# Mutating a minibinder against a DUF1579 protein

The target, a DUF1579 domain-containing protein from Phyllobacteriaceae: MNTIATRSLPRLLHADGPAAEIAAKAELYGWLVGDWEMDVVRHLPDGTTATGHGSAHFGWVLQGRVMQDIWRIPGFRDPGADDPAAALMHGTTLRIFDPKLDAWRIIYADPVRHVYSRQIGRAAGKDIVQEGVDEDGVQNRWRFTEITADSFHWIGEVRDAEGGDWRRIVEFFARRVA

The starting minibinder, 71 residues long: MRRKYTVDDFFRLLDEHGGDARAAFEAFAKALRDNGDMDDDELERLRELAREYGLIEWYRYILEIVRAARR

The site combined hydrophobic target residues, including Leu44, Pro45 and Val138, with basic Arg42 and Arg113 and acidic Asp134 and Asp136. The binder met it mainly through helix 4, assisted by helix 3. All structures and binding effects described here were computed, not measured.

## Helix 4 and neighbouring helix 2

The first variant changed binder glutamate 64 to glycine, and the bottom line was poorer predicted binding. This helix 4 glutamate had formed salt bridges with target Arg42 and Arg113, whereas glycine only grazed target Ala86 and Ala87. The binder shifted and found contacts elsewhere, apparently too little to replace the charge pairing.

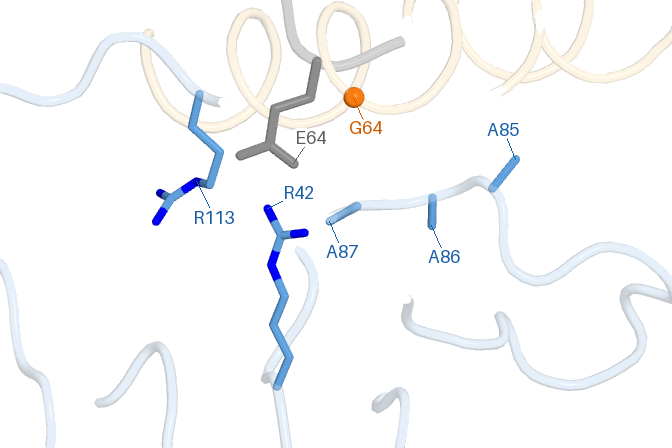
Glutamate 64 (gray) to glycine (orange), with target residues including Arg42 and Arg113 in blue. Each close-up shows one of several predicted models, with close polar atoms joined by dashes; the description keeps to bonds found in a majority of the models.

All told, the glutamate 26 to alanine variant was predicted to bind about as well as the start. On helix 2, Glu26 had merely brushed target Asp46, so there was probably little to lose when alanine made no lasting contact. The mutation was not kept.

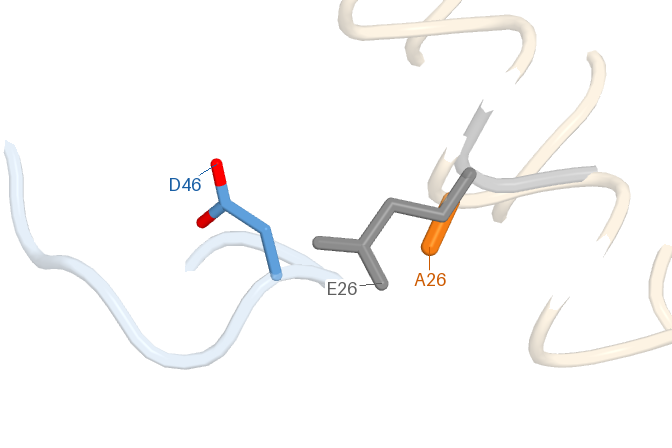
Glutamate 26 to alanine, with target Asp46.

With tyrosine 61 to asparagine and alanine 68 to isoleucine, modelled affinity fell sharply, and the binder could not be placed reliably. Tyr61 had rested against target Leu44 and Pro45, while Ala68 hardly reached target Pro84. Losing the broad aromatic surface seemed the likelier cause, though neither mutation was isolated.

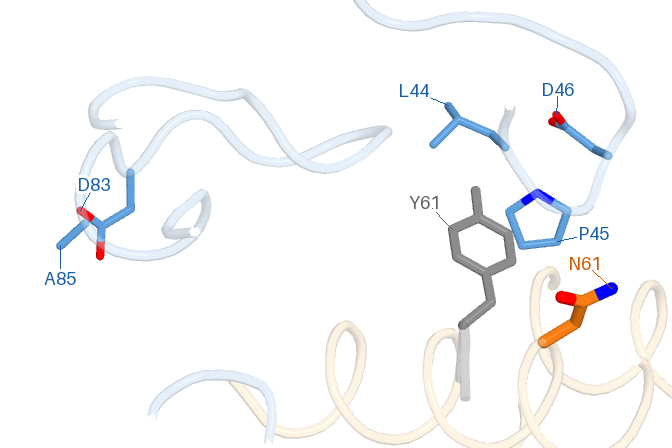
Tyrosine 61 to asparagine, with target Leu44, Pro45 and Asp46.

If alanine 31 to leucine, isoleucine 56 to methionine and arginine 67 to glutamine were made together, binding would be expected to improve, and this variant became the running best. Leu31 stayed off the interface, and Met56, like isoleucine, lay against target Asp136 and Val138. Position 67 moved its hydrogen bond from the backbone of target Arg113 to that of Val112. The pose shifted, bringing binder Arg60, Leu63 and Ala68 onto target Val115, Arg113 and Ala86, respectively. That added packing may have helped, but no single mutation could be credited.

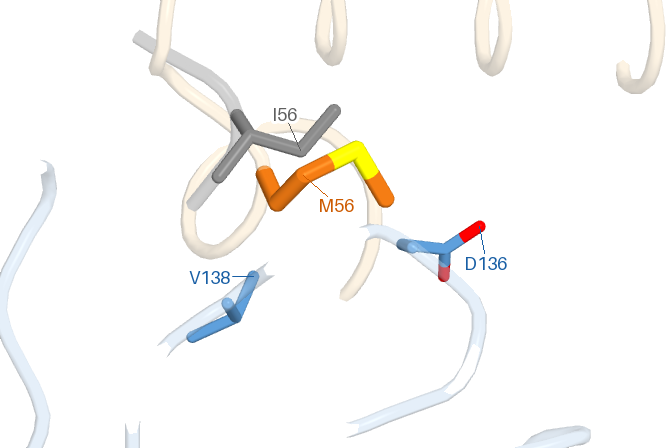
Isoleucine 56 to methionine, with target Asp136 and Val138.

## The middle of helix 4 and the binder's tail

Arginine 60 to phenylalanine was favorable for predicted binding and was carried forward. Arginine had touched target Val115 and paired with Asp134 and Asp136; the ring gave up those salt bridges and lay against target Arg113 and Val115. Burying an aromatic face there may have been worth more than the charge pairs. Nearby, binder Arg47 gained a hydrogen bond to the target Arg113 backbone, and binder Arg51 and Glu57 gained packing, although Ala68 left target Ala86.

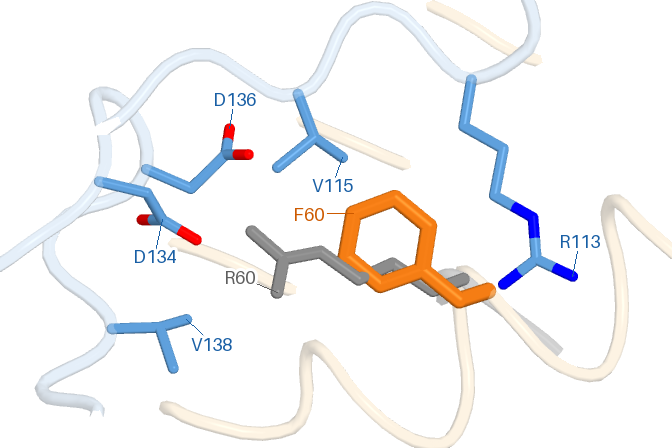
Arginine 60 to phenylalanine, with target Arg113, Val115, Asp134 and Asp136.

Carrying phenylalanine 60 to glutamine and arginine 71 to leucine, the binder was impaired in predicted binding relative to the running best. Gln60 scarcely reached target Arg113 and Val115, and binder Arg47 lost its new hydrogen bond. At the tail, Leu71 still leaned on target Ala86 but lacked arginine's hydrogen bonds to the Ala85 and Ala86 backbone. Either mutation could have contributed.

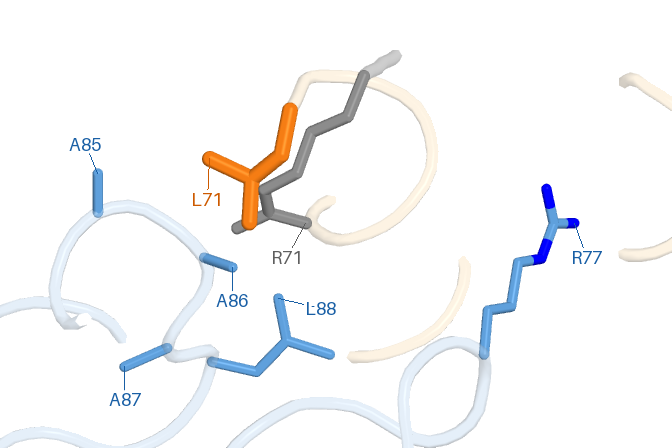
Arginine 71 to leucine, with target Ala85, Ala86 and their neighbours.

For tyrosine 61 to methionine with alanine 68 to glutamate, the verdict was much poorer predicted binding. No dependable pose emerged. Tyr61 had covered target Leu44 and Pro45 and hydrogen-bonded to Asp46, while Ala68 had sat against target Arg77. Methionine offers neither ring nor hydroxyl, a plausible cause, although the bulkier Glu68 may have shared the blame.

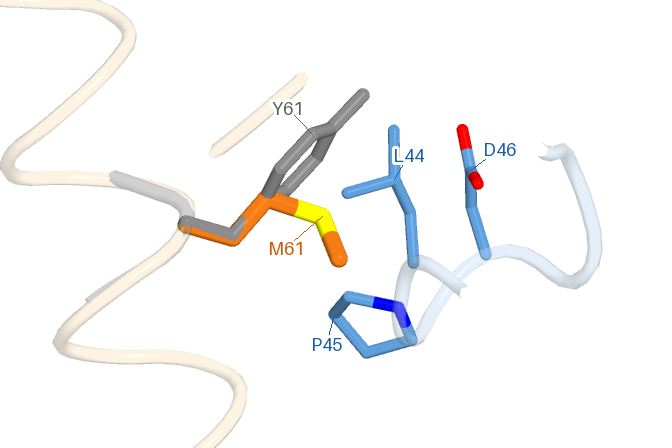
Tyrosine 61 to methionine, superposed on the earlier pose, with target Leu44, Pro45 and Asp46.

## Helix 2 and the length of helix 4

Overall, the glutamate 26 to lysine variant was modelled to bind far more weakly. Neither side chain held a steady contact with the target, so the contacts did not explain this.

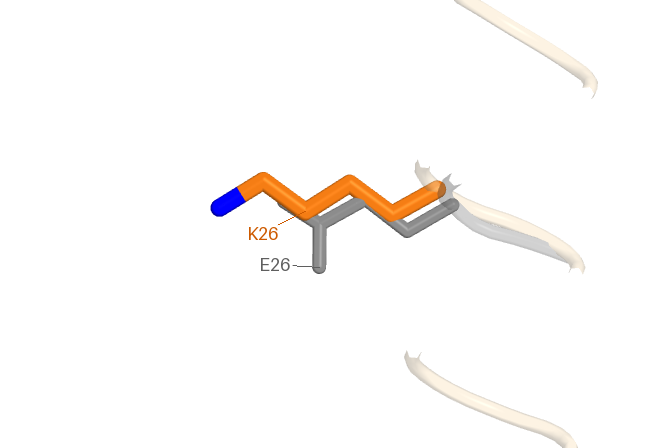
Glutamate 26 to lysine, with no target residue near enough to draw.

With glutamine 67 to leucine and arginine 71 to leucine, predicted affinity rose, and both joined the running best. Gln67 had only skimmed target Ala87 and Val112, whereas Leu67 settled against target Leu88 and Val112, a natural hydrophobic match. Leu71 retained packing against target Ala85 and Ala86 without the hydrogen bonds. Since Leu71 had also appeared in a weaker variant, Leu67 seemed the likelier contributor, though it was not tested alone.

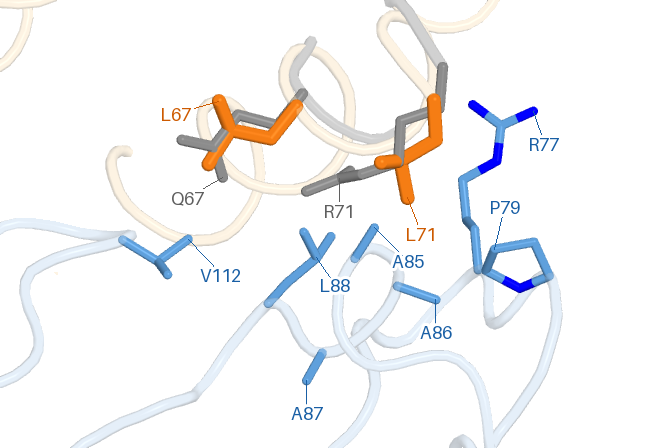
Glutamine 67 and arginine 71 to leucine, with target Ala85, Ala86, Leu88 and Val112.

If tryptophan 58 to lysine, tyrosine 61 to methionine and leucine 63 to arginine were combined, predicted binding would be severely compromised. The variant had no convincing placement. The aromatic rings had covered target Leu44 to Asp46, Tyr61 also reaching target Phe76, and Leu63 had lain against target Arg113. Stripping the rings and putting positive charge beside an arginine could both have hurt.

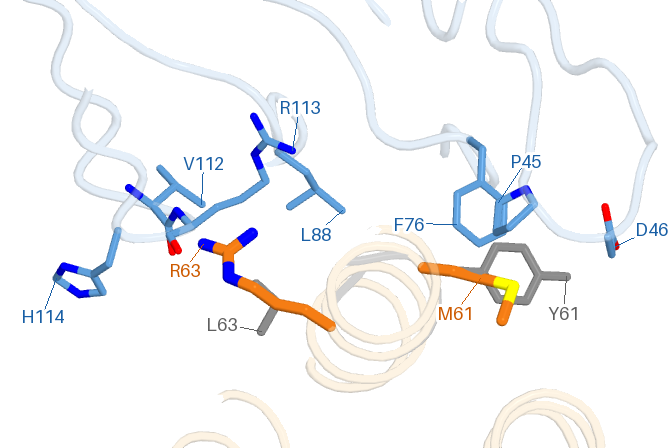
Tyrosine 61 to methionine and leucine 63 to arginine, superposed on the earlier pose, with target Pro45, Phe76 and Arg113.

Arginine 33 to lysine was unfavorable for computed binding. Arg33, on helix 2, had sat near the like charge of target Arg77, while lysine just brushed target Asp46. These marginal contacts offered no clear reason for the loss.

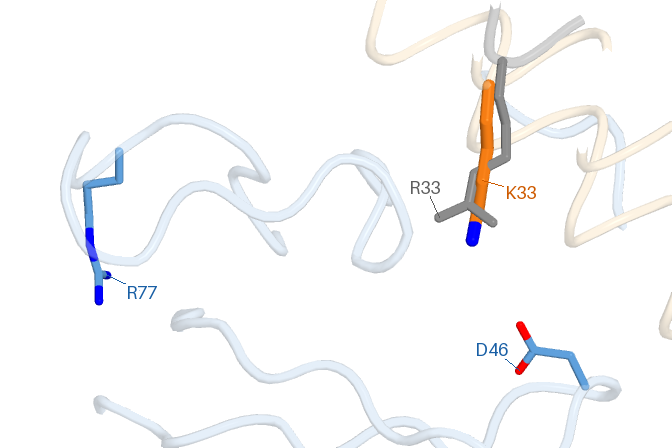
Arginine 33 to lysine, with target Asp46 and Arg77.

## Around target Pro45, Arg167 and Arg113

Carrying glutamate 57 to serine, phenylalanine 60 to glutamine and leucine 63 to arginine, the binder fell far below the running best in predicted binding. Glu57 had touched target Pro45 and paired with Arg167, while Phe60 and Leu63 had covered target Val115 and Arg113. In a different pose, Ser57 hydrogen-bonded to target Asp160 and Arg167, Gln60 to target Asp134 and Asp136, and Arg63 to the target backbone at Arg113 and His114. Such bonds compete with water, and apparently did not repay what was lost.

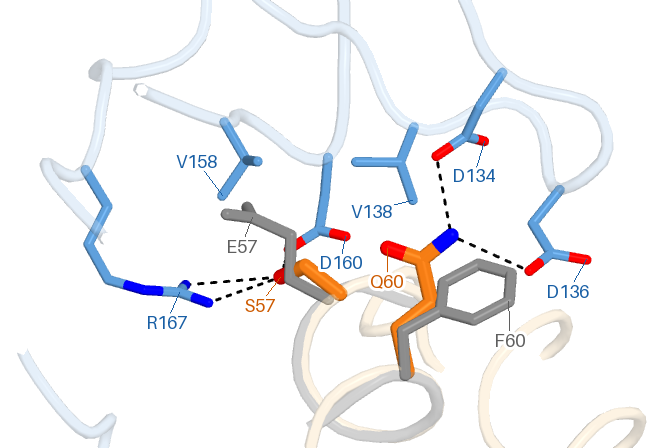
Glutamate 57 to serine and phenylalanine 60 to glutamine, the old binder superposed on the new pose, with target Asp134, Asp136, Asp160 and Arg167.

The bottom line on glutamate 26 to lysine with glutamate 57 to serine was much poorer modelled binding. Ser57 lost the salt bridge and only grazed target Pro45 and Arg167. Lys26 again made no lasting contact, but it had been damaging alone, so serine's share remained uncertain.

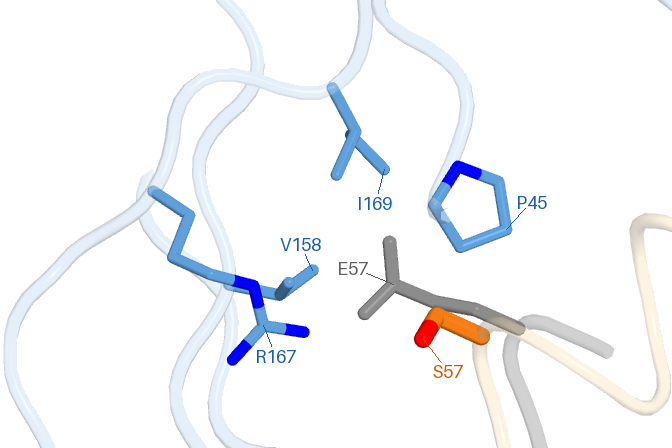
Glutamate 57 to serine, with target Pro45 and Arg167.

## Helix 4 against target Phe76

All told, the variant with tyrosine 61 to methionine and leucine 63 to arginine was predicted to bind far more weakly. Met61 kept target Pro45 but lost Leu44, Phe76 and the hydrogen bond to Asp46. Arg63 traded packing against target Arg113 for a hydrogen bond to the Val112 backbone. Binder Glu64 also lost its salt bridge to target Arg113, and a new one between binder Arg33 and target Asp46 evidently did not compensate.

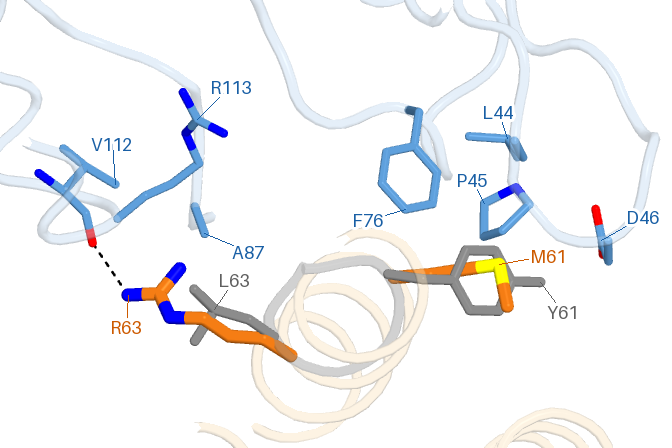
Tyrosine 61 to methionine and leucine 63 to arginine, with target Leu44, Pro45, Phe76 and Arg113.

With glutamate 64 to glycine, now made in the running best, predicted affinity dropped steeply and no trustworthy pose remained. Besides pairing with target Arg42 and Arg113, Glu64 had by now been lying against target Phe76 and hydrogen-bonding to its backbone. Those extra roles may explain why removal cost more than before; glycine may also have loosened the helix.

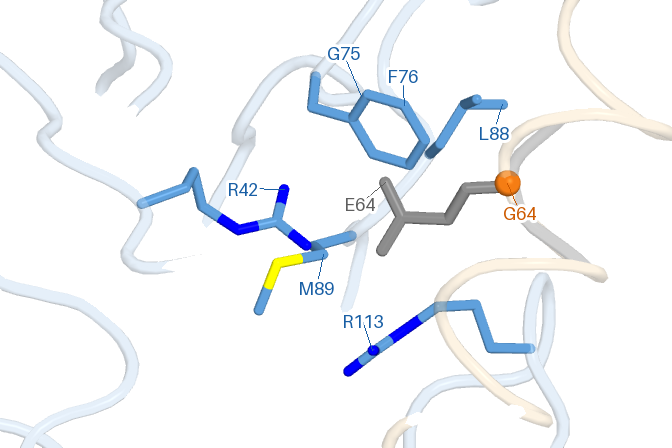
Glutamate 64 to glycine, superposed on the earlier pose, with target Arg42, Phe76 and Arg113.

If glutamate 57 to serine, tyrosine 61 to methionine and alanine 68 to glutamate were made, binding would be expected to suffer greatly. The modelling settled on no reliable complex. Ala68 had hardly met target Leu88, so the likelier costs were Glu57's salt bridge to target Arg167 and Tyr61's seat on target Leu44, Pro45 and Phe76.

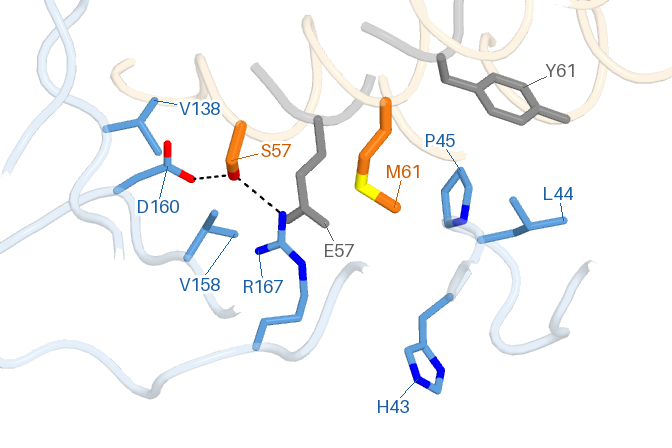
Tyrosine 61 to methionine and glutamate 57 to serine, with target Leu44, Pro45 and Arg167.

## The whole interface

The overall best design carried Leu31, Met56, Phe60, Leu67 and Leu71. Its interface was confidently modelled, and its predicted binding was far better than the start's.

Its sequence: MRRKYTVDDFFRLLDEHGGDARAAFEAFAKLLRDNGDMDDDELERLRELAREYGLMEWYFYILEIVLAARL

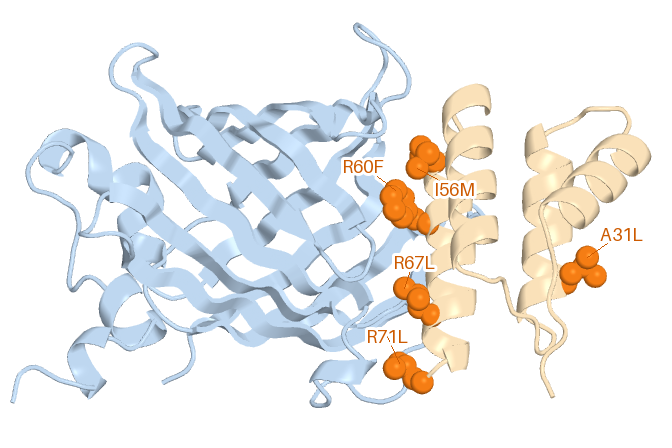
The final complex, target pale blue and binder pale orange, with side chains that differ from the start as orange spheres.

The predictions favored an interface carried by binder helix 4, with an acid at 64 for target Arg42 and Arg113 and an aromatic ring at 60 for target Val115, both supported by single mutations. They also favored tyrosine at 61 against target Leu44, Pro45, Asp46 and Phe76: every variant replacing it fared far worse, though always alongside other mutations.

With less certainty, they favored glutamate at 57 for target Arg167, tryptophan at 58 over target Pro45, and hydrophobic side chains at 56, 63, 67 and 71. Binder Arg47 and Arg51, never mutated, paired with target Asp136. The predictions argued against glycine at 64, lysine at 26 or 33, combinations containing arginine at 63, and exchanging helix 4's packing for polar contacts.